# Mutating an antibody Fv against a phage terminase small subunit

The target is the small subunit of a phage terminase from Bacillota.

Target sequence: MSMSPEQKEVNKIIKNTIKEMQEVNTYKPQFDATVKIYAETQQIYNRAYKDFIISGGKMMEEYTNNSGFTNIRKTATYLAIENLRSDLVNYRNILGLTPLGLKKINDEMKAKKKTSKLTQVMSKNG

Starting antibody, numbered sequentially along each chain: VH: EVQLVESGGGLVKPGGSLRLSCAASGYTFSSHDIHWVRQAPGKGLEWIGYIFPGTGNKHYNEKFKTRFTISVDKAKNSAYLQMNSLRAEDTAVYYCTRFGDDLTGFAYWGQGTLVTVSS VL: DIQMTQSPSSLSASVGDRVTITCRASEDVSLEVAWYQQKPGKVPKLLIYDADDLQTGVPSRFSGTGSGTDYTLTISSLQPEDVATYFCQQDDYLRATFGQGTKLEIK

Predicted starting complex, target first:
């Protein structure tokens, strides 16, 4: 029986993403749904980008209005690619897998430590 | 080569406590989840939980969450399973195990350590 | 929690036979299935991961297939050394749920 290559790719992205998050200490099981959506989006982007390149890779097209003036605009395919890229960067920020996202998460963790004396006592007992 | 070695099993009375150890070698201990799995005599495999040694993140099968605790000592490259309020049904061989490099499937197993809970 | 139900519980077959063991998950597990062999007195050994990927060092007579809730381990030509109990496993990083096992014997 054949297996879906797309699903296997999603599964691999999930596992690698969790590994990356563990390495920077941002992983919690509560984030699995977000990791899944990120992985699915990344898989869709990989396919869309491959199809975009195979189909000629046109980022821009000419549009001539009724008055004869020609303008330049983004192709519908390139717009879709841009949207997927934006989503992917946002997911990686949220997961702490960019320099900015990781810094933001780490800054919030430092602020919480300053406000919790009980947490400090409990970590000594831990 | 990756090696996992369990120890600390033995005979214990119901209601007692026991701490199992898993000594790891041949890889970067802090970078891989360590799992505990048990097998009652003549029965199947039962997953207990894991810990990520680098951060201490852990997750348990709900069945064991109140009685069993997983911990690590990174300096000793070791993981531990603390078992409290033991019952006869906890009699089993206890394994520590790790995913393969593809992060799927338990590719590395210790030899197991037997825990017998009996009056 | 996901349940993994294996069928049959035990079976007996002759050397050279094609053997099939099935595993049914209580919900879609999205190809996250592994198969293990445990020979008598030994620790479990990973055979198949991601439903159909063969672990390094495992003989090519072992194969896996399936999708959704239904997964199958096949031994294309049974060998004497294949006497073991076989387990399927749902391999979710949140939960690792094993089937109850299938005991395989040689006639």
């Amino acid at each position: 029986m054949s297996m879906s290559p797309e699903q296997k790719e999603v599964n691999k992205i999930i596992k690698n993403t969790i590994k990356e998050m563990q390495e920077v200490n941002t992983y919690k099981p509560q984030f699995d749904a977000t990791v899944k959506i990120y992985a699915e989006t990344q898989q869709i982007y990989n396919r869309a980008y491959k199809d975009f390149i195979i189909s000629g890779g046109k980022m821009m097209e000419e549009y001539t209005n009724n008055s004869g003036f020609t303008n330049i605009r983004k192709t519908a395919t390139y717009l879709a690619i841009e949207n997927l890229r934006s989503d992917l960067v946002n997911y990686r920020n949220i997961l702490g897998l960019t320099p900015l996202g990781l810094k933001k998460i780490n800054d919030e963790m430092k602020a919480k430590k300053k406000t919790s004396k009980l947490t400090q006592v409990m970590s000594k007992n831990g | 080569e990756v090696q996992l070695v369990e120890s600390g099993g033995g005979l214990v009375k119901p209601g007692g406590s026991l701490r199992l150890s898993c000594a790891a070698s041949g890889y970067t201990f802090s970078s891989h989840d360590i799992h505990w799995v048990r097998q009652a005599p003549g029965k199947g495999l039962e997953w207990i939980g894991y810990i990520f040694p680098g951060t201490g993140n852990k997750h348990y099968n709900e069945k064991f969450k109140t009685r069993f605790t997983i911990s690590v000592d990174k300096a000793k490259n070791s993981a531990y399973l603390q078992m409290n309020s033991l019952r006869a049904e906890d009699t089993a061989v206890y394994y520590c195990t790790r995913f393969g490099d593809d992060l799927t499937g338990f590719a590395y197993w210790g030899q197991g350590t037997l825990v017998t809970v009996s009056s | 929690d996901i349940q993994m139900t294996q069928s049959p519980s035990s079976l007996s077959a002759s050397v050279g036979d094609r053997v099939t063991i099935t595993c049914r998950a209580s919900e879609d597990v999205s190809l996250e299935v592994a198969w293990y062999q445990q020979k008598p007195g030994k620790v479990p050994k990973l055979l198949i991961y991601d439903a159909d990927d063969l672990q390094t060092g495992v003989p090519s007579r072992f194969s896996g297939t399936g999708s959704g809730t239904d997964y199958t381990l096949t031994i294309s030509s049974l060998q004497p050394e294949d006497v073991a109990t076989y387990f399927c496993q749902q391999d979710d990083y949140l939960r690792a749920t094993f089937g109850q096992g299938t005991k395989l014997e040689i006639k």

All structures and binding changes here are computed predictions, with no measurement to confirm them.

## VL D52R

VL D52R is predicted to bind much more weakly. In CDR-L2, D52 rests against target M3 and forms a salt bridge with target K8. Arginine reverses the charge and probably repels that lysine, though the mutant cannot be placed reliably on the target.

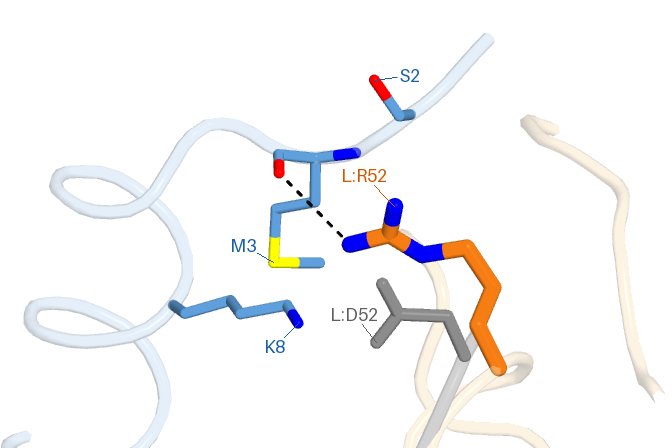
VL D52R near target M3 and K8, with the old side chain gray, the new one orange and target residues blue. These views use one predicted model apiece and draw its polar contacts as dashes; the description keeps to bonds found in a majority of the models.

## VH H32L and VL Y93V

With VH H32L and VL Y93V, predicted affinity falls sharply. H32 only grazes target K19, whereas Y93, in CDR-L3, lies against target I14 and I18. Valine may be too short to cover those isoleucines, but no dependable model emerges, and either swap could be responsible.

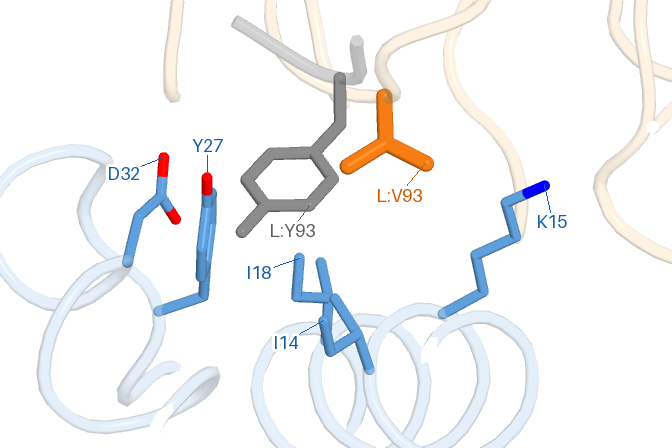
VL Y93V overlaid on the parent's pose, near target I14 and I18.

## VH D33E, VH Y50V and VL D52Y

Combining VH D33E, VH Y50V and VL D52Y is predicted to be harmful. D33 hydrogen-bonds to target Q22, Y50 brushes target Y27, and D52 pairs with target K8. Tyrosine cannot form that salt bridge, and the longer glutamate may misalign the hydrogen bond. The mutant's own contacts are uncertain.

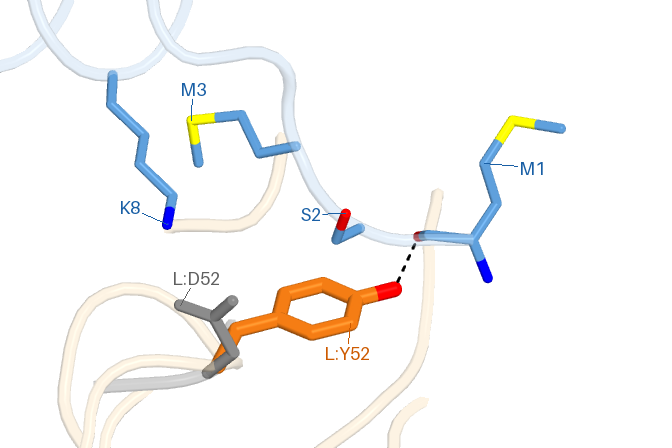
VL D52Y beside target M3 and K8.

## VH T55I, VL D53P and VL L94W

The mutant carrying VH T55I, VL D53P and VL L94W is predicted to bind far more weakly. In the parent sequence, T55 touches target N25, D53 makes another salt bridge to target K8, and L94 just reaches target Y27 and D32. Proline removes a charge and may distort CDR-L2, but without a trustworthy model the cause stays open.

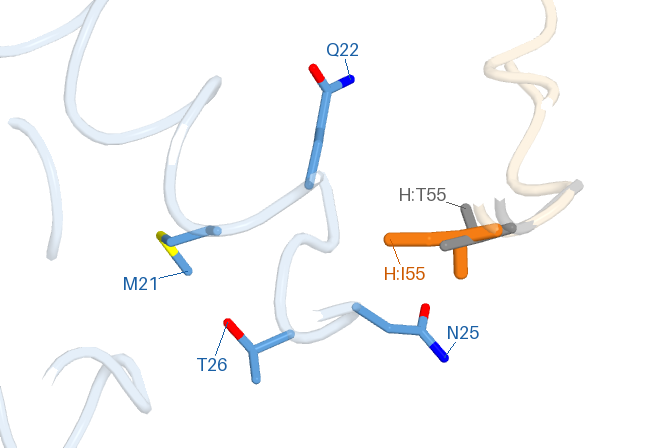
VH T55I superimposed on the parent's pose, near target Q22 and N25.

## VL S30G and VL L31F

Predicted affinity drops steeply with VL S30G and L31F, both in CDR-L1. S30 contacts target Q7 and makes a backbone hydrogen bond to target N11, while L31 sits against target M3 and Q7. Glycine could keep the backbone bond, and phenylalanine might crowd the leucine's site, but the mutant's placement is too doubtful to tell.

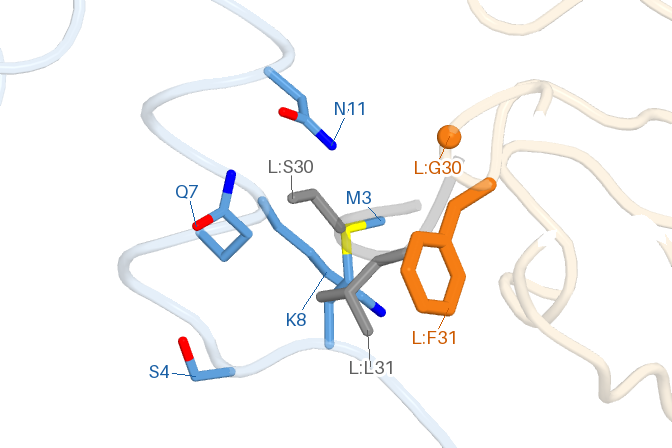
VL S30G and L31F with target M3, Q7 and N11.

## VH D33N, VH Y50K and VL S30T

Together, VH D33N, VH Y50K and VL S30T are predicted to be very harmful. The VH swaps add positive charge near target Q22 and Y27, perhaps a poor match for this lysine-rich surface. Threonine adds a methyl group beside target Q7 and N11. No reliable structure separates these possibilities.

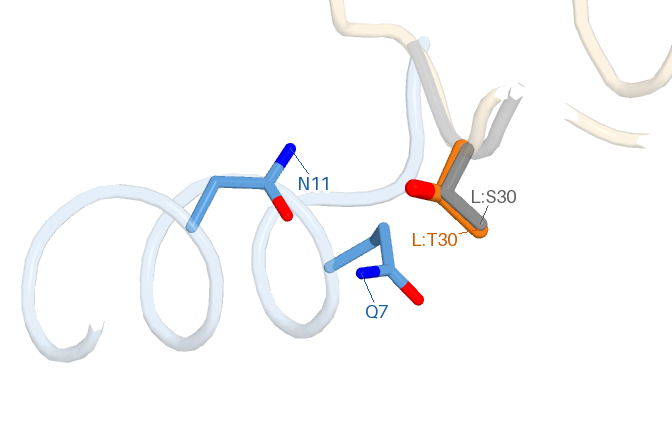
VL S30T set onto the parent's pose, beside target Q7 and N11.

## VH F52W and VL L94I

VH F52W with VL L94I leaves predicted affinity about the same. The larger ring keeps the CDR-H2 contact with target Q22 and also reaches target K19, while I94 settles more firmly against target Y27. However, VH D33 loses its hydrogen bond to Q22, which may cancel the extra packing. The parent sequence is still the starting antibody.

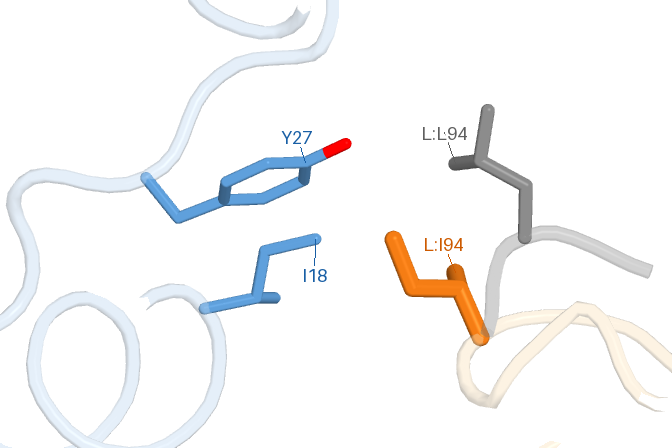
VL L94I near target I18 and Y27, with the old binder overlaid on the new pose.

## VL L31E

VL L31E is predicted to bind much more weakly. It puts a carboxylate where leucine meets target M3 and Q7. The new pose is unreliable, but losing nonpolar contact with the methionine is a plausible cost.

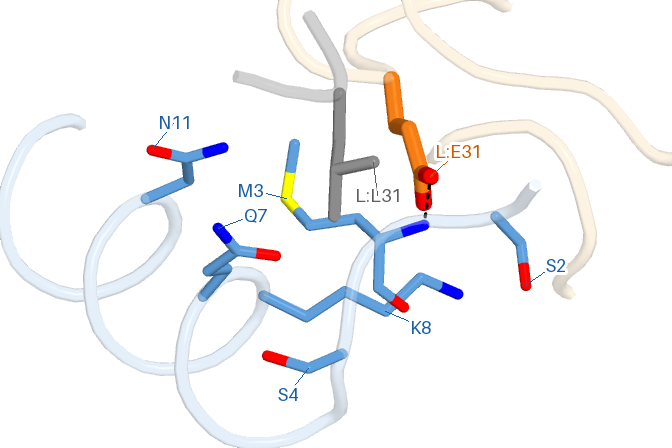
VL L31E near target M3, Q7 and K8.

## VL E32Q

VL E32Q is predicted to bind more tightly and becomes the parent sequence. In CDR-L1, E32 hydrogen-bonds to target N11 and forms a salt bridge with target K15. Glutamine gives up both and only skims N11, while VH D102 gains a salt bridge to target K19.

The local contacts do not explain the gain. One possibility is that a neutral amide is cheaper to bury among the antibody's many acidic residues.

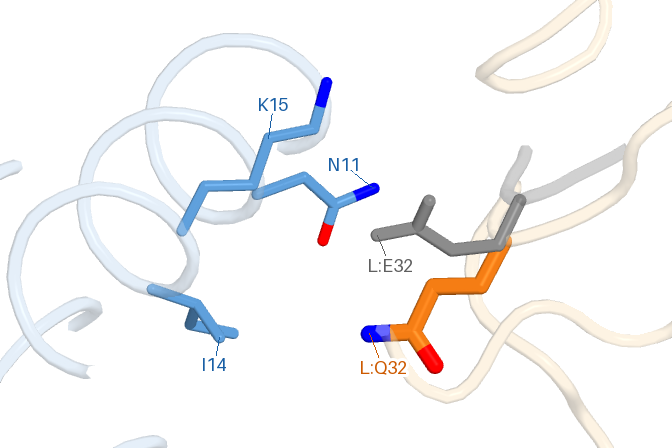
VL E32Q beside target N11 and K15.

## VH T55K

Predicted affinity falls a long way with VH T55K. In CDR-H2, the compact threonine nestles against target N25. A long, charged lysine may fit poorly there, although no convincing complex is available to show it.

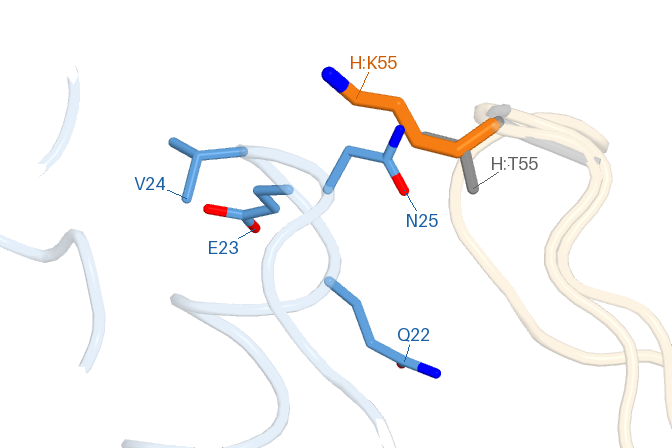
VH T55K laid over the parent's pose, near target E23 and N25.

## VL S30G and VL Y93N

Pairing VL S30G with Y93N is predicted to be helpful, and both swaps carry forward. G30 loses contact with target Q7 but keeps the backbone bond to target N11, which needs no side chain. N93 leaves target I14 and K15, stays against target I18, and hydrogen-bonds to target D32.

Elsewhere, VH S31 and Y50 gain hydrogen bonds to target K19 and Q22, respectively, and VH F52 reaches target E23. The salt bridges from VH D102 and VL D50 disappear, as does VL L94's contact with target Y27. Neither swap can be credited alone, but glycine's role in this mutant casts suspicion on L31F in the earlier pairing.

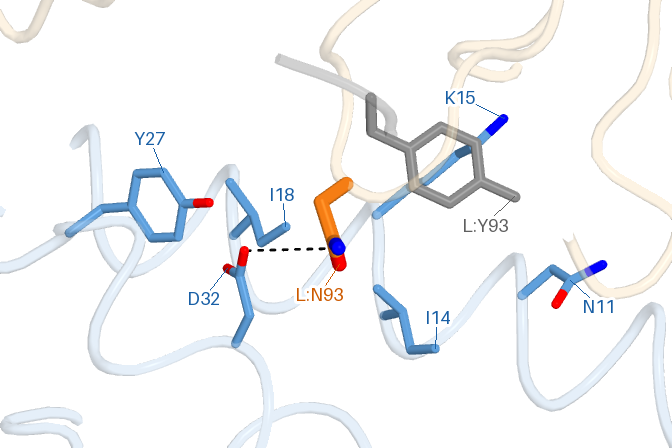
VL Y93N with target I14, I18 and D32.

## VH L103N

VH L103N is predicted to be highly harmful. In CDR-H3, leucine lies against target K15 and K19. Asparagine keeps the K15 contact and its backbone hydrogen bond but no longer reaches K19, and VL L94 also loses touch with K15. Lysines have long hydrocarbon stems, which probably favor a nonpolar neighbor here.

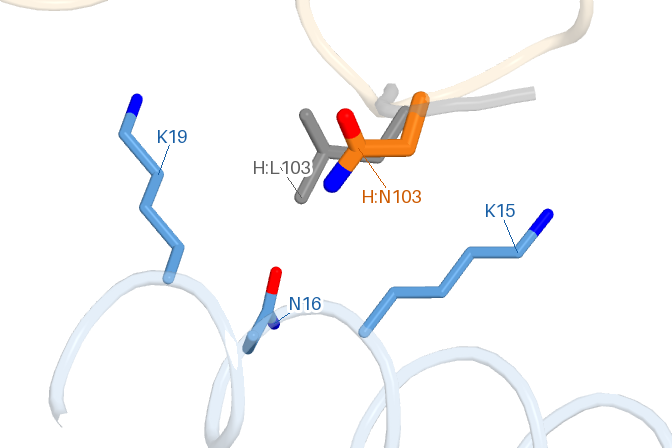
VH L103N next to target K15 and K19.

## VL D92L, VL N93F and VL L94V

With VL D92L, N93F and L94V in CDR-L3, predicted affinity rises, making this mutant the parent sequence. D92 has no stable target contact, and its replacement only brushes target I14 and K15. F93 gives up the hydrogen bond to target D32 but spreads across target I14, I18, D32 and K36, and its backbone bonds to K15. V94 contacts target Y27, whereas L94 lies against K15 and I18.

VL Q32 gains hydrogen bonds to target N11 and K15, and the VL D91 backbone also bonds to K15. Losses include hydrogen bonds from VH L103 to K15 and from VL R95 to Y27. Broader nonpolar packing and new partners for K15 plausibly outweigh these, though the swaps' separate contributions are unknown.

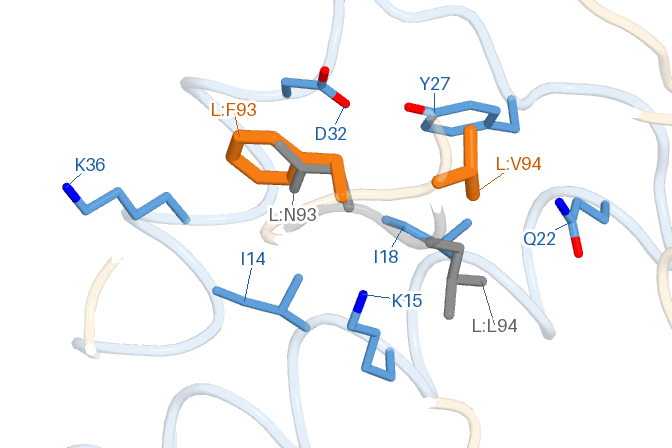
VL N93F and L94V among target I14, I18, Y27, D32 and K36.

## VH Y50R, VL D50Y and VL D52E

The combination of VH Y50R, VL D50Y and VL D52E is predicted to bind more weakly and is not kept. R50 still touches target Q22 but loses tyrosine's hydrogen bond. VL Y50 trades a backbone bond to target K8 for contact with target M3. E52 remains acidic, yet abandons the K8 salt bridge to lie against target S2 and hydrogen-bond to the M3 backbone.

VL L31 also leaves K8, and VL Q32 loses its bond to target K15. New bonds from VL R95 to target Y27 and D32 apparently do not compensate.

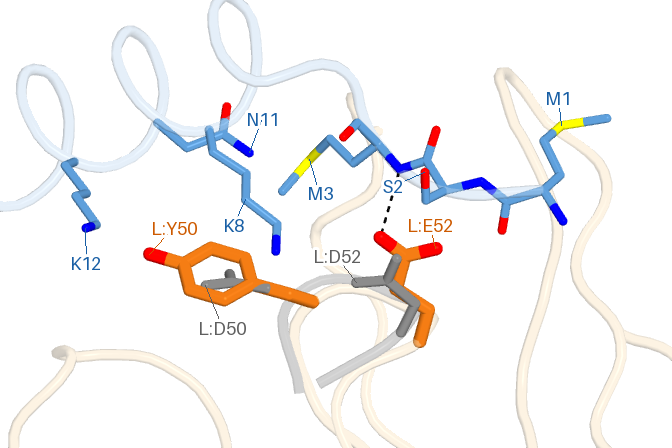
VL D50Y and D52E near target S2, M3 and K8.

## What the predictions favor

The best design carries VL S30G, E32Q, D92L, Y93F and L94V with an unchanged VH. It is predicted to bind much more tightly than the starting antibody, and its interface is modelled with confidence.

Final sequence: VH: EVQLVESGGGLVKPGGSLRLSCAASGYTFSSHDIHWVRQAPGKGLEWIGYIFPGTGNKHYNEKFKTRFTISVDKAKNSAYLQMNSLRAEDTAVYYCTRFGDDLTGFAYWGQGTLVTVSS VL: DIQMTQSPSSLSASVGDRVTITCRASEDVGLQVAWYQQKPGKVPKLLIYDADDLQTGVPSRFSGTGSGTDYTLTISSLQPEDVATYFCQQDLFVRATFGQGTKLEIK

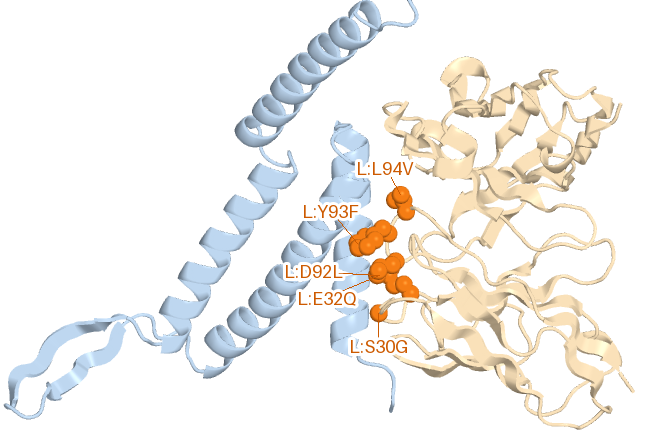
The final complex, with the target pale blue, the antibody pale orange and side chains that differ from the start as orange spheres.

The predictions favor short acidic side chains at VL 52 and 53 around target K8, with leucine at VL 31 against target M3 and Q7. Target N11 takes hydrogen bonds from the VL G30 backbone and neutral VL Q32, while target K15 pairs with Q32 and VL D91.

Nonpolar side chains carry the middle of the interface. VH L103 lies along target K15 and K19, VL F93 covers target I14 and I18, and VL V94 meets target Y27. Asparagine at VL 93 also features in an improved mutant, so a ring is not essential there.

Target Q22 takes hydrogen bonds from VH D33 and Y50 and packing from VH F52, where tryptophan seems tolerated. Small, polar VH T55, along with VH N57 and H59, engages the target loop from N25 to P29.

The clearest things to avoid are a positive charge at VL 52 or VH 55, a carboxylate at VL 31, and a polar amide at VH 103. Replacing VH D33 or Y50 also looks unfavorable, though those swaps appear only in combinations.